How does a small protein grip a β-sheet where greasy side chains lie among charged ones? It has to cover the hydrophobic patches, yet any charge it cuts off from water needs a new partner. That is the problem posed by this target, an archaeal fluoroacetyl-CoA-specific thioesterase-like domain-containing protein.

Target sequence: MEIKEGMEFEKEFLTTKEHSAKNVGSGDVEVLSTPSLISFIENTAREPLDSSFGNDMVTVGTLINIRHLRASKIGDSVIVKVKLLSMDGNRFTFWAEAFCNGKKIASGIHERTLVKRSEFLNSLKNVKE

Starting binder: MKIVIVEIDEDYISVVQMDVPTKQFFQVFQPRPEGMTDEEAKEKIQETFKEEEKYLKENGIIN

Predicted starting complex, target first:
Amino acid sequence: MEIKEGMEFEKEFLTTKEHSAKNVGSGDVEVLSTPSLISFIENTAREPLDSSFGNDMVTVGTLINIRHLRASKIGDSVIVKVKLLSMDGNRFTFWAEAFCNGKKIASGIHERTLVKRSEFLNSLKNVKE
Amino acid sequence: MKIVIVEIDEDYISVVQMDVPTKQFFQVFQPRPEGMTDEEAKEKIQETFKEEEKYLKENGIIN
Repeated sequence: MEIKEGMEFEKEFLTTKEHSAKNVGSGDVEVLSTPSLISFIENTAREPLDSSFGNDMVTVGTLINIRHLRASKIGDSVIVKVKLLSMDGNRFTFWAEAFCNGKKIASGIHERTLVKRSEFLNSLKNVKE
Repeated sequence: MKIVIVEIDEDYISVVQMDVPTKQFFQVFQPRPEGMTDEEAKEKIQETFKEEEKYLKENGIIN
């Protein structure tokens, strides 16, 4: 599939105790944690990109600017929708929204950057030397 | 190129702007005023955004 600006992608996530604020240490309550919600947004944006560019390419998350607007209960499903707003060289900018029980629980911007897998990994090795 | 997103929700209204090359980003986000239609709320938040953008530009905070 050729990736084009304006494309929309959607994924549903069942929330479990491992996604709770209490479990991840970001709060002391049994609600969906912001880190887990961000993980759902990244997963939804990453999947269509990484499947489109071949095994020698990968995207990495390079910006996350999300408002977590409403709490949601563990056990409810979250639907994440992302729209590809801009392709600028190797940078992909998405508008992301998340929904629970028909209400928007989050929105914001997520950016992913396309890199060659081997070059990216090699750059990390060289930092220590 | 600039990305501009207007959100009109039952509880809040927002405009987000991002300049794609520089990643410069700002947002006006506020509670939705009571008794407004979606069209009225959209006009309100866009007006507020223009006023804030003007202030920020005049004071050298954004380009």

The 63-residue minibinder lays three strands against the site. They meet the target's hydrophobic L69, L85, W95 and I109, with its positively charged R67, R70, R91, K103 and K104 also in reach.

Every structure and binding verdict here comes from computation, not from experiment. A script chooses the mutations, always in the binder, and each variant is compared with the parent, the best design so far.

## Variant 1: the first strand and its loop

What happens with I3V, E10L and D11N?

Prediction: The trio greatly destabilizes the complex. In the parent, I3 rests on the target's L85 and T93, while E10 and D11 form salt bridges with its R70, E10 also reaching K103. The variant cannot be placed reliably. Losing the loop's charges may matter, but so may shortening I3.

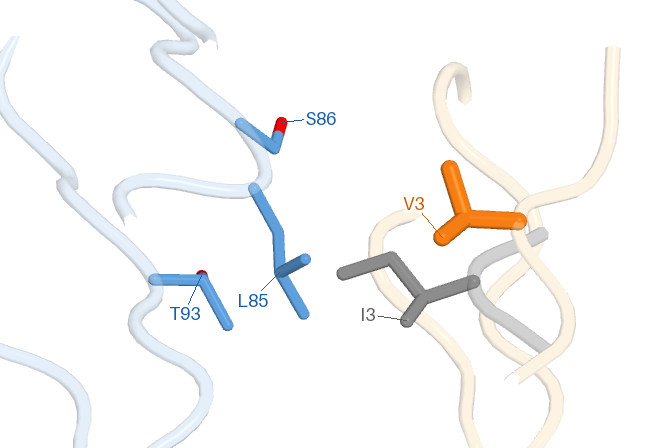
I3V beside target L85, S86 and T93, with the old side chain gray, the new one orange and target residues blue, as in all close-ups. Only one of the repeated predictions is pictured each time, with dashes for its possible hydrogen bonds; the text goes by what most predictions agree on, which may be fewer bonds.

## Variant 2: three hydrophobic positions

How does the binder take I3P, F25E and F29L?

Prediction: Binding is severely impaired. The parent's F25 covers the target's N65 and I109, and F29 lies against its R67 and L69. Both rings go, and proline removes a backbone NH from the first strand. With no trustworthy pose, these possible causes cannot be separated.

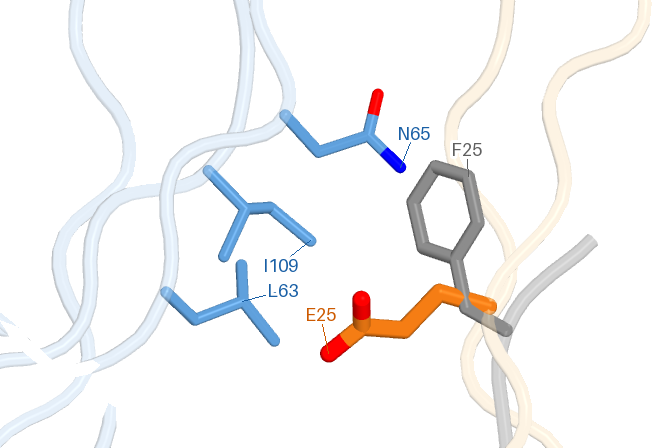
F25E near target L63, N65 and I109, with the variant laid onto the parent's pose.

## Variant 3: polar replacements

What do I3E, V20T and F25T do?

Prediction: They destabilize the complex. In the parent, V20 touches the target's D88 and makes a backbone hydrogen bond with its R91. The new pose is uncertain, but making all three side chains more polar plausibly reduces the reward for burying them.

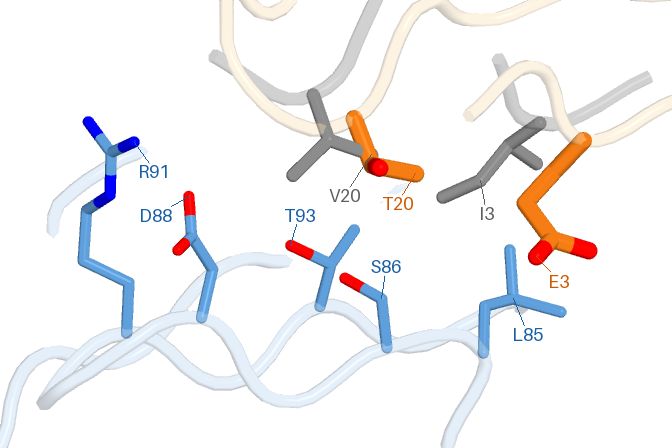
I3E and V20T with target L85, S86, D88, R91 and T93.

## Variant 4: an indole at 27

What about Q27W alone?

Prediction: Binding is impaired. Q27 leans on the target's R67 and hydrogen-bonds to it. Tryptophan stays against R67 and adds target N65, but gives up that bond. Elsewhere, binder I3 leaves target T93, and binder V20 loses its backbone bond to target R91, suggesting that the ring strains this particular fit.

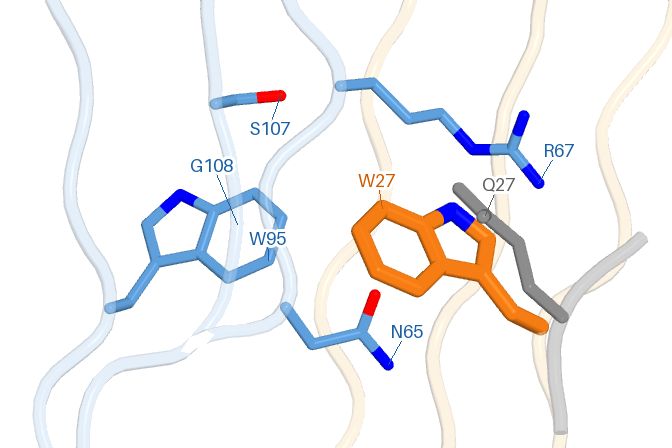
Q27W among target N65, R67, W95, S107 and G108.

## Variant 5: reversing a charge

How does K23D compare with the parent?

Prediction: Stability is essentially unchanged, and the parent stays. K23 forms a salt bridge with the target's E111 while lying against the like-charged R91. Aspartate pairs with R91 but faces the like-charged E111. Each has both attraction and repulsion, which probably explains the tie.

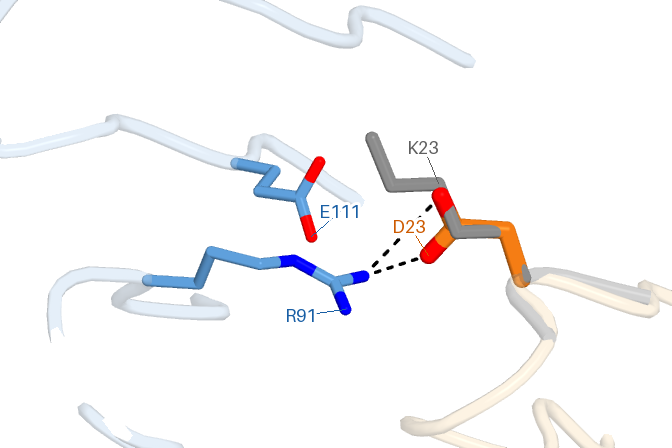
K23D with target R91 and E111.

## Variant 6: two glutamates and a ring

What follows from E7Y, E10Q and F29L?

Prediction: The complex is strongly destabilized. The parent's E7 lies on the target's W95, forms a salt bridge with K104 and hydrogen-bonds to S107, despite target E97 nearby. Neutral residues at 7 and 10 cannot make salt bridges, and position 29 loses its ring. No dependable pose shows which loss matters most.

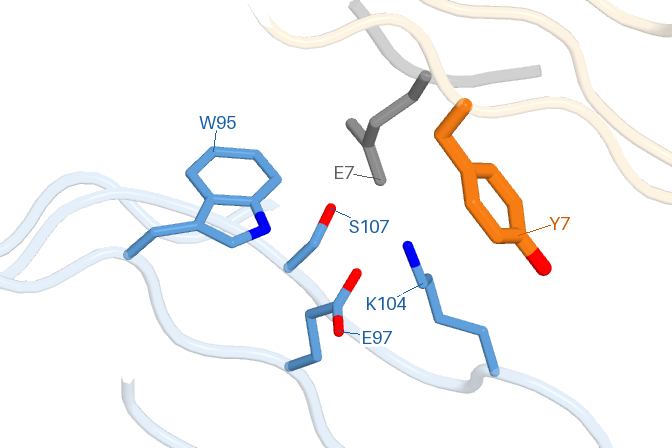
E7Y near target W95, E97, K104 and S107.

## Variant 7: the loop and third strand

Where do D9Q, F25E and Q27A lead?

Prediction: Together they impair binding. In the parent, D9 pairs with the target's R70 and Q27 bonds to its R67. Both lose the groups responsible, while position 25 gains a charge where it had covered target I109. Any of these could hurt, and the variant's placement is unresolved.

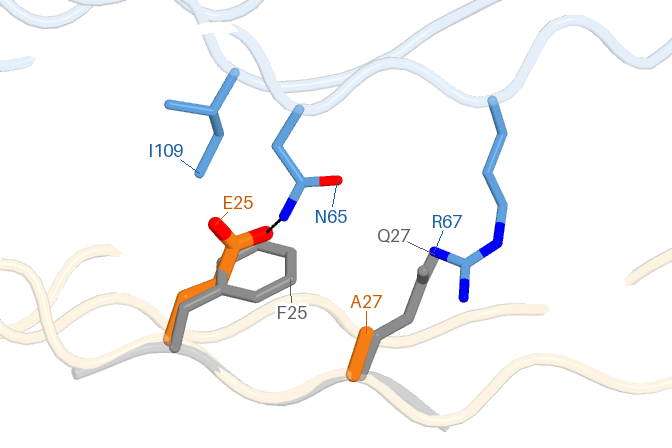
F25E and Q27A with target N65, R67 and I109.

## Variant 8: moving an aromatic

What is the effect of I3Y, E10P and F25L?

Prediction: The set destabilizes the complex. Y3 touches the target's L85 and S86 and hydrogen-bonds to the L85 backbone, while L25 keeps target N65 and I109 and adds L63. However, P10 has no lasting contact where glutamate bridged to target R70 and K103, and binder V20 loses its backbone bond. The losses apparently outweigh the gains.

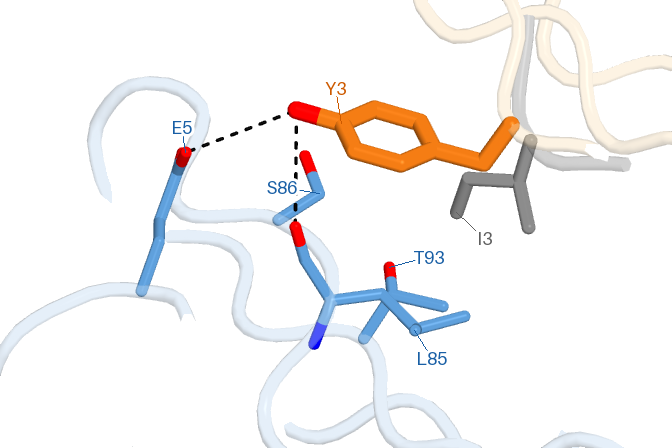
I3Y beside target E5, L85, S86 and T93.

## Variant 9: proline in the second strand

What does Y12P do by itself?

Prediction: It sharply impairs binding. Y12 rests against the target's L69 in the parent, and the variant has no reliable pose. Proline removes the aromatic ring and fits poorly within strands, so both packing and backbone shape may suffer.

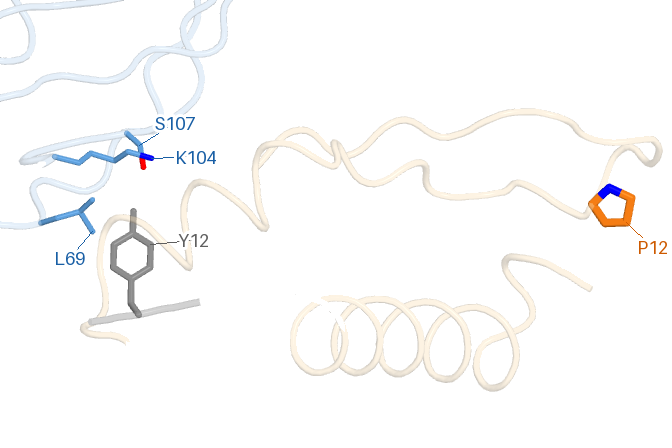
Y12P near target L69, K104 and S107, with the variant laid onto the parent's pose.

## Variant 10: alanine at 12

And Y12A?

Prediction: The complex is destabilized, though less than with proline. Again the pose is uncertain. Alanine keeps an ordinary backbone, so the tyrosine side chain itself seems to matter, perhaps by covering the target's L69.

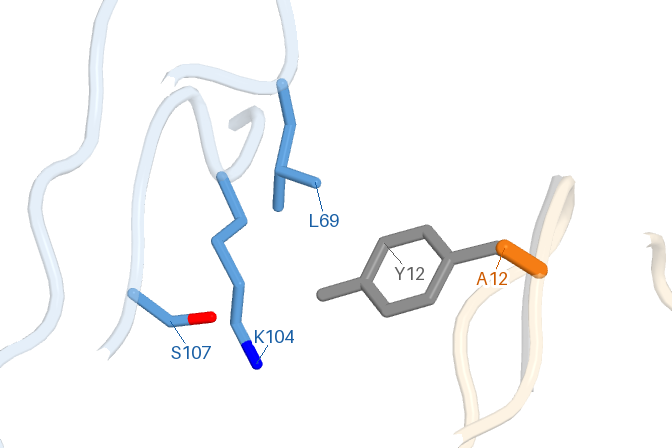
Y12A with target L69, K104 and S107.

## Variant 11: positions 7, 23 and 29

How do E7S, K23H and F29L fare?

Prediction: They greatly impair binding. Serine cannot replace E7's salt bridge to the target's K104, and mostly neutral histidine is a poor substitute for K23 opposite its E111. No convincing pose emerges. F29L has now appeared in three heavy setbacks, but never alone, so it is only a suspect.

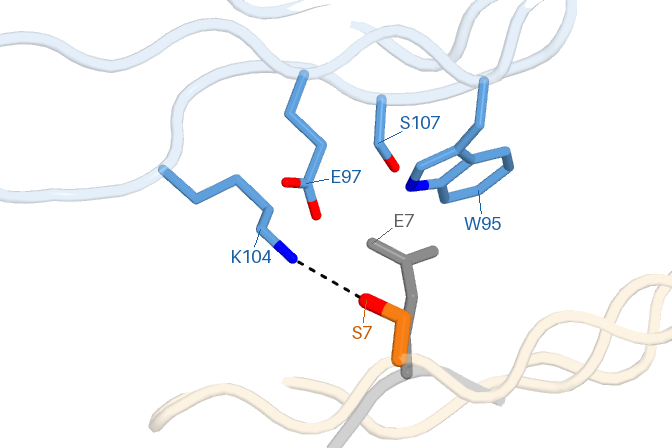
E7S beside target W95, E97, K104 and S107.

## Variant 12: positions 5, 9 and 27

What comes of I5H, D9A and Q27G?

Prediction: The result is a large destabilization. The parent's I5 sits against the target's L85 and W95, a greasy spot that may suit histidine poorly. The other mutations remove side chains that bond to target R70 and R67. Without a credible pose, the blame stays shared.

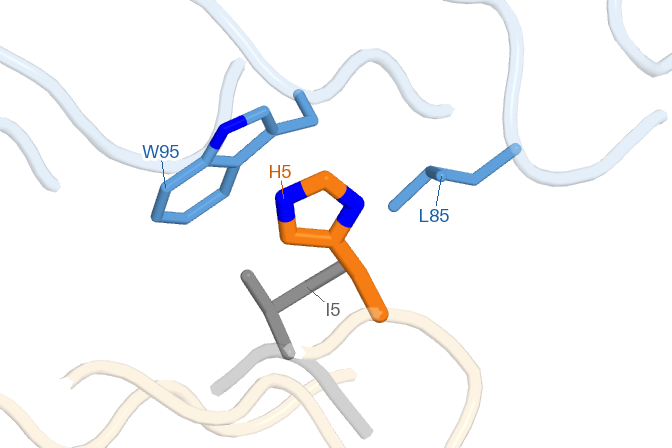
I5H with target L85 and W95.

## Variant 13: around the 18–25 hairpin

What changes with M18Q, V20A and F25L?

Prediction: Binding is impaired. Q18 only grazes the target's T93, where methionine made firm contact. A20 no longer holds target D88 or R91, and L25 keeps N65 but loses I109. Thinner packing across this end is a likely explanation.

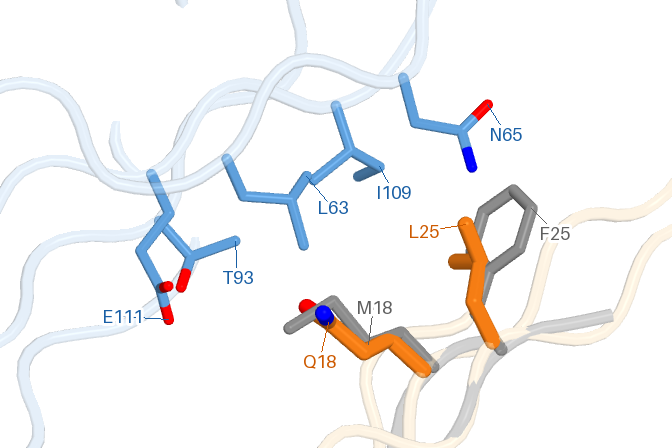
F25L and M18Q among target L63, N65, T93, I109 and E111.

## Variant 14: two tyrosines and a glutamine

How does the complex respond to D11Y, K23Q and F29Y?

Prediction: It is markedly destabilized. The charges that paired with the target's R70 and E111 disappear from positions 11 and 23, and the ring beside its R67 and L69 gains a hydroxyl. The binder cannot be positioned with confidence, leaving the cause open.

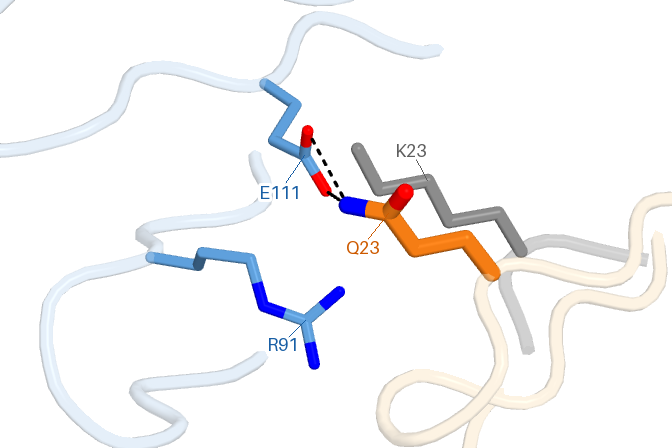
K23Q near target R91 and E111.

## Variant 15: one more carbon

What does V16L bring?

Prediction: It strongly stabilizes the complex, and this variant becomes the parent. Valine touches the target's W95, whereas the longer leucine reaches both W95 and I109, probably filling this hydrophobic patch better.

The whole binder also shifts. Its F25 gains target L85 and S86, and its K23 meets target D88, while its I3 leaves L85 and T93 and its V20 leaves D88. The benefit may come from the new seating as well as the local contact.

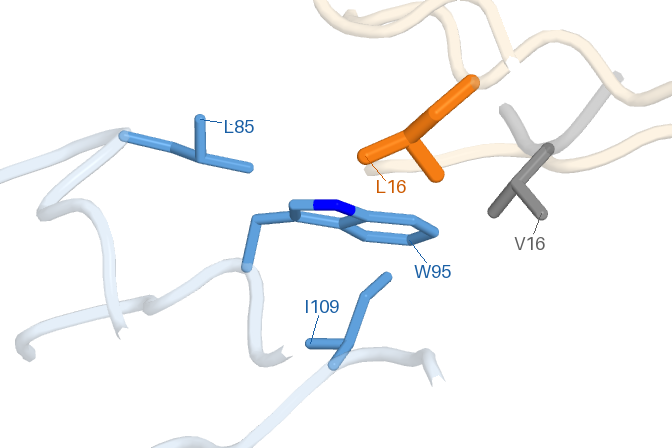
V16L with target L85, W95 and I109.

## Variant 16: positions 12, 27 and 29

What do Y12H, Q27E and F29N do to the new parent?

Prediction: They impair binding severely. E27 forms a salt bridge with the target's R67, which Q27 now only brushes. But H12 and N29 both let go of target L69, and the pose shifts, taking binder L16 off target W95 and I109. The salt bridge seems unable to repay the lost packing.

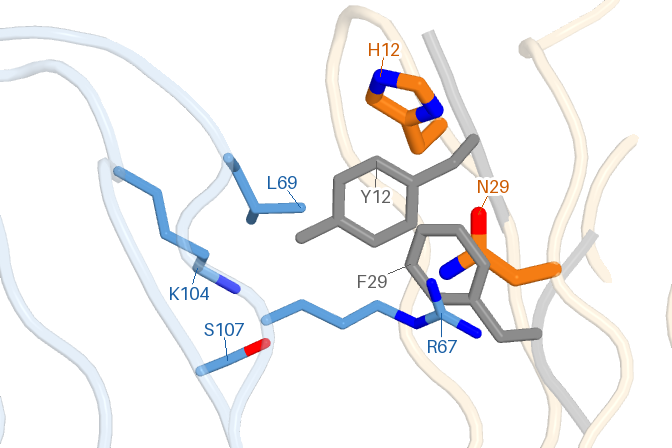
F29N and Y12H near target R67, L69, K104 and S107.

## Variant 17: lysine at 12

How does Y12K perform?

Prediction: It destabilizes the complex substantially, and no reliable pose remains. Lysine removes the ring from the target's L69 and brings positive charge near its R70 and K104. Repulsion may contribute, but the feature common to every replacement at 12 is the missing tyrosine.

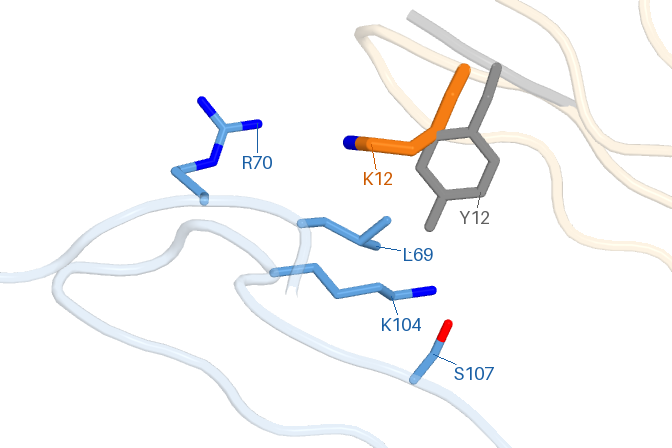
Y12K with target L69, R70, K104 and S107.

## Variant 18: one carbon fewer

What is the outcome of E7D?

Prediction: Binding is greatly impaired. Aspartate keeps glutamate's contacts with the target's W95, K104 and S107, so local partners do not explain the drop. The pose moves, however: binder I3 and V20 recover their original packing, while binder L16 loses target W95 and binder F25 loses target L85. The shorter side chain may keep its partners by pulling the binder out of position.

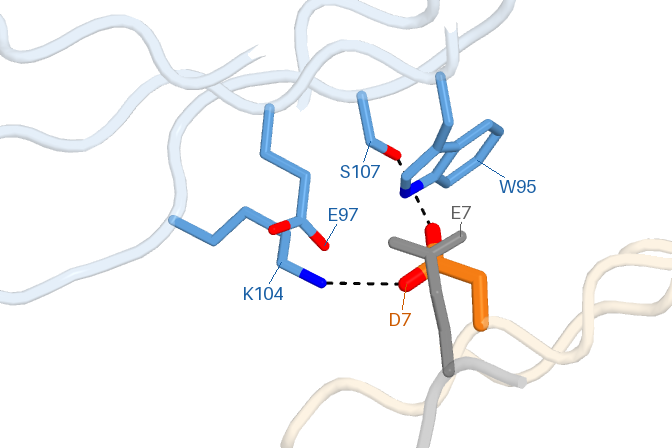
E7D among target W95, E97, K104 and S107.

## Variant 19: two tryptophans and a glutamate

What happens with K2E, Q27W and F29W?

Prediction: The combination stabilizes the complex and is carried forward. Where Q27 only skims the target's R67 and W95, W27 lies against N65, R67, W95, S107 and G108. W29 keeps phenylalanine's partners, target R67 and L69, and position 2 has no persistent contact before or after.

Q27W alone was unfavorable in the starting design. The shift caused by V16L may make room for it, and the hydrogen bond it once displaced is already gone. Still, the three mutations arrive together, so none can take sole credit.

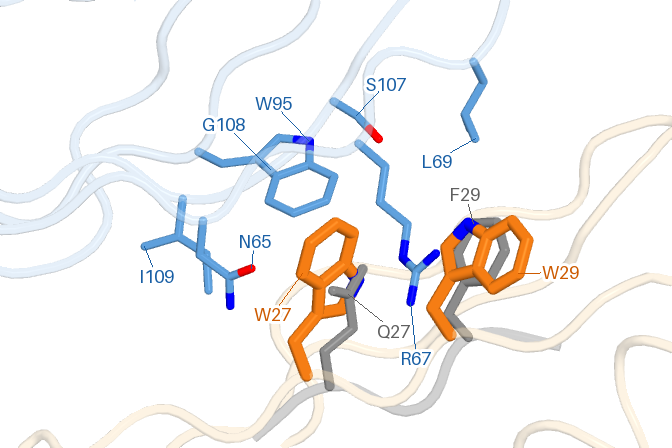
Q27W and F29W with target N65, R67, L69, W95, S107, G108 and I109.

## What the target wants

The best design is variant 19, carrying K2E, V16L, Q27W and F29W. It is predicted to bind far better than the start, with a confidently modelled interface.

Final binder: MEIVIVEIDEDYISVLQMDVPTKQFFWVWQPRPEGMTDEEAKEKIQETFKEEEKYLKENGIIN

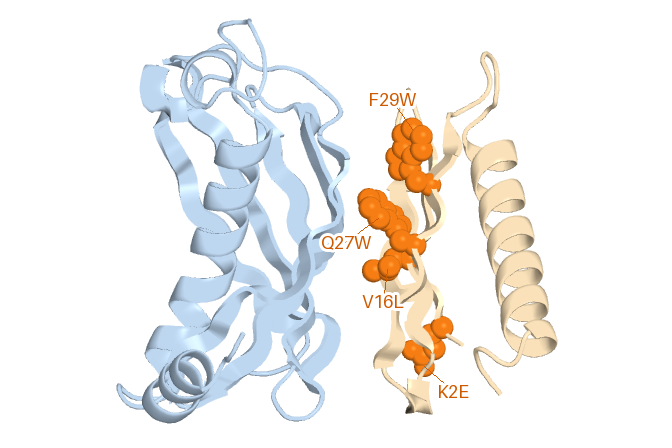
The whole final complex, with the target pale blue, the binder pale orange and side chains that differ from the start as orange spheres.

The predictions favor hydrophobic cover around the target's W95. Binder I5 spans target L85 and W95, and leucine at 16, the clearest single gain, spans W95 and I109. Binder F25 extends the cover over target L85, S86 and T93. Tyrosine at 12 is favored against target L69, and large aromatics at 27 and 29 suit the surface around target R67, though W27 helps only as part of a combination on the L16 parent.

Around this core, the models favor acids: full-length glutamate at binder position 7 for target K104 and S107, and binder D9, E10 and D11 facing target R70, with E10 also reaching K103. Evidence for the loop acids comes only from combined mutations. Position 23 accepts either charge, at least in the starting pose.

The predictions argue against replacing Y12, shortening E7 and, less directly, putting prolines in strands or polar groups on the hydrophobic patches. Even a one-carbon change can reseat the whole binder, so each mutation needs judging in the parent that will carry it.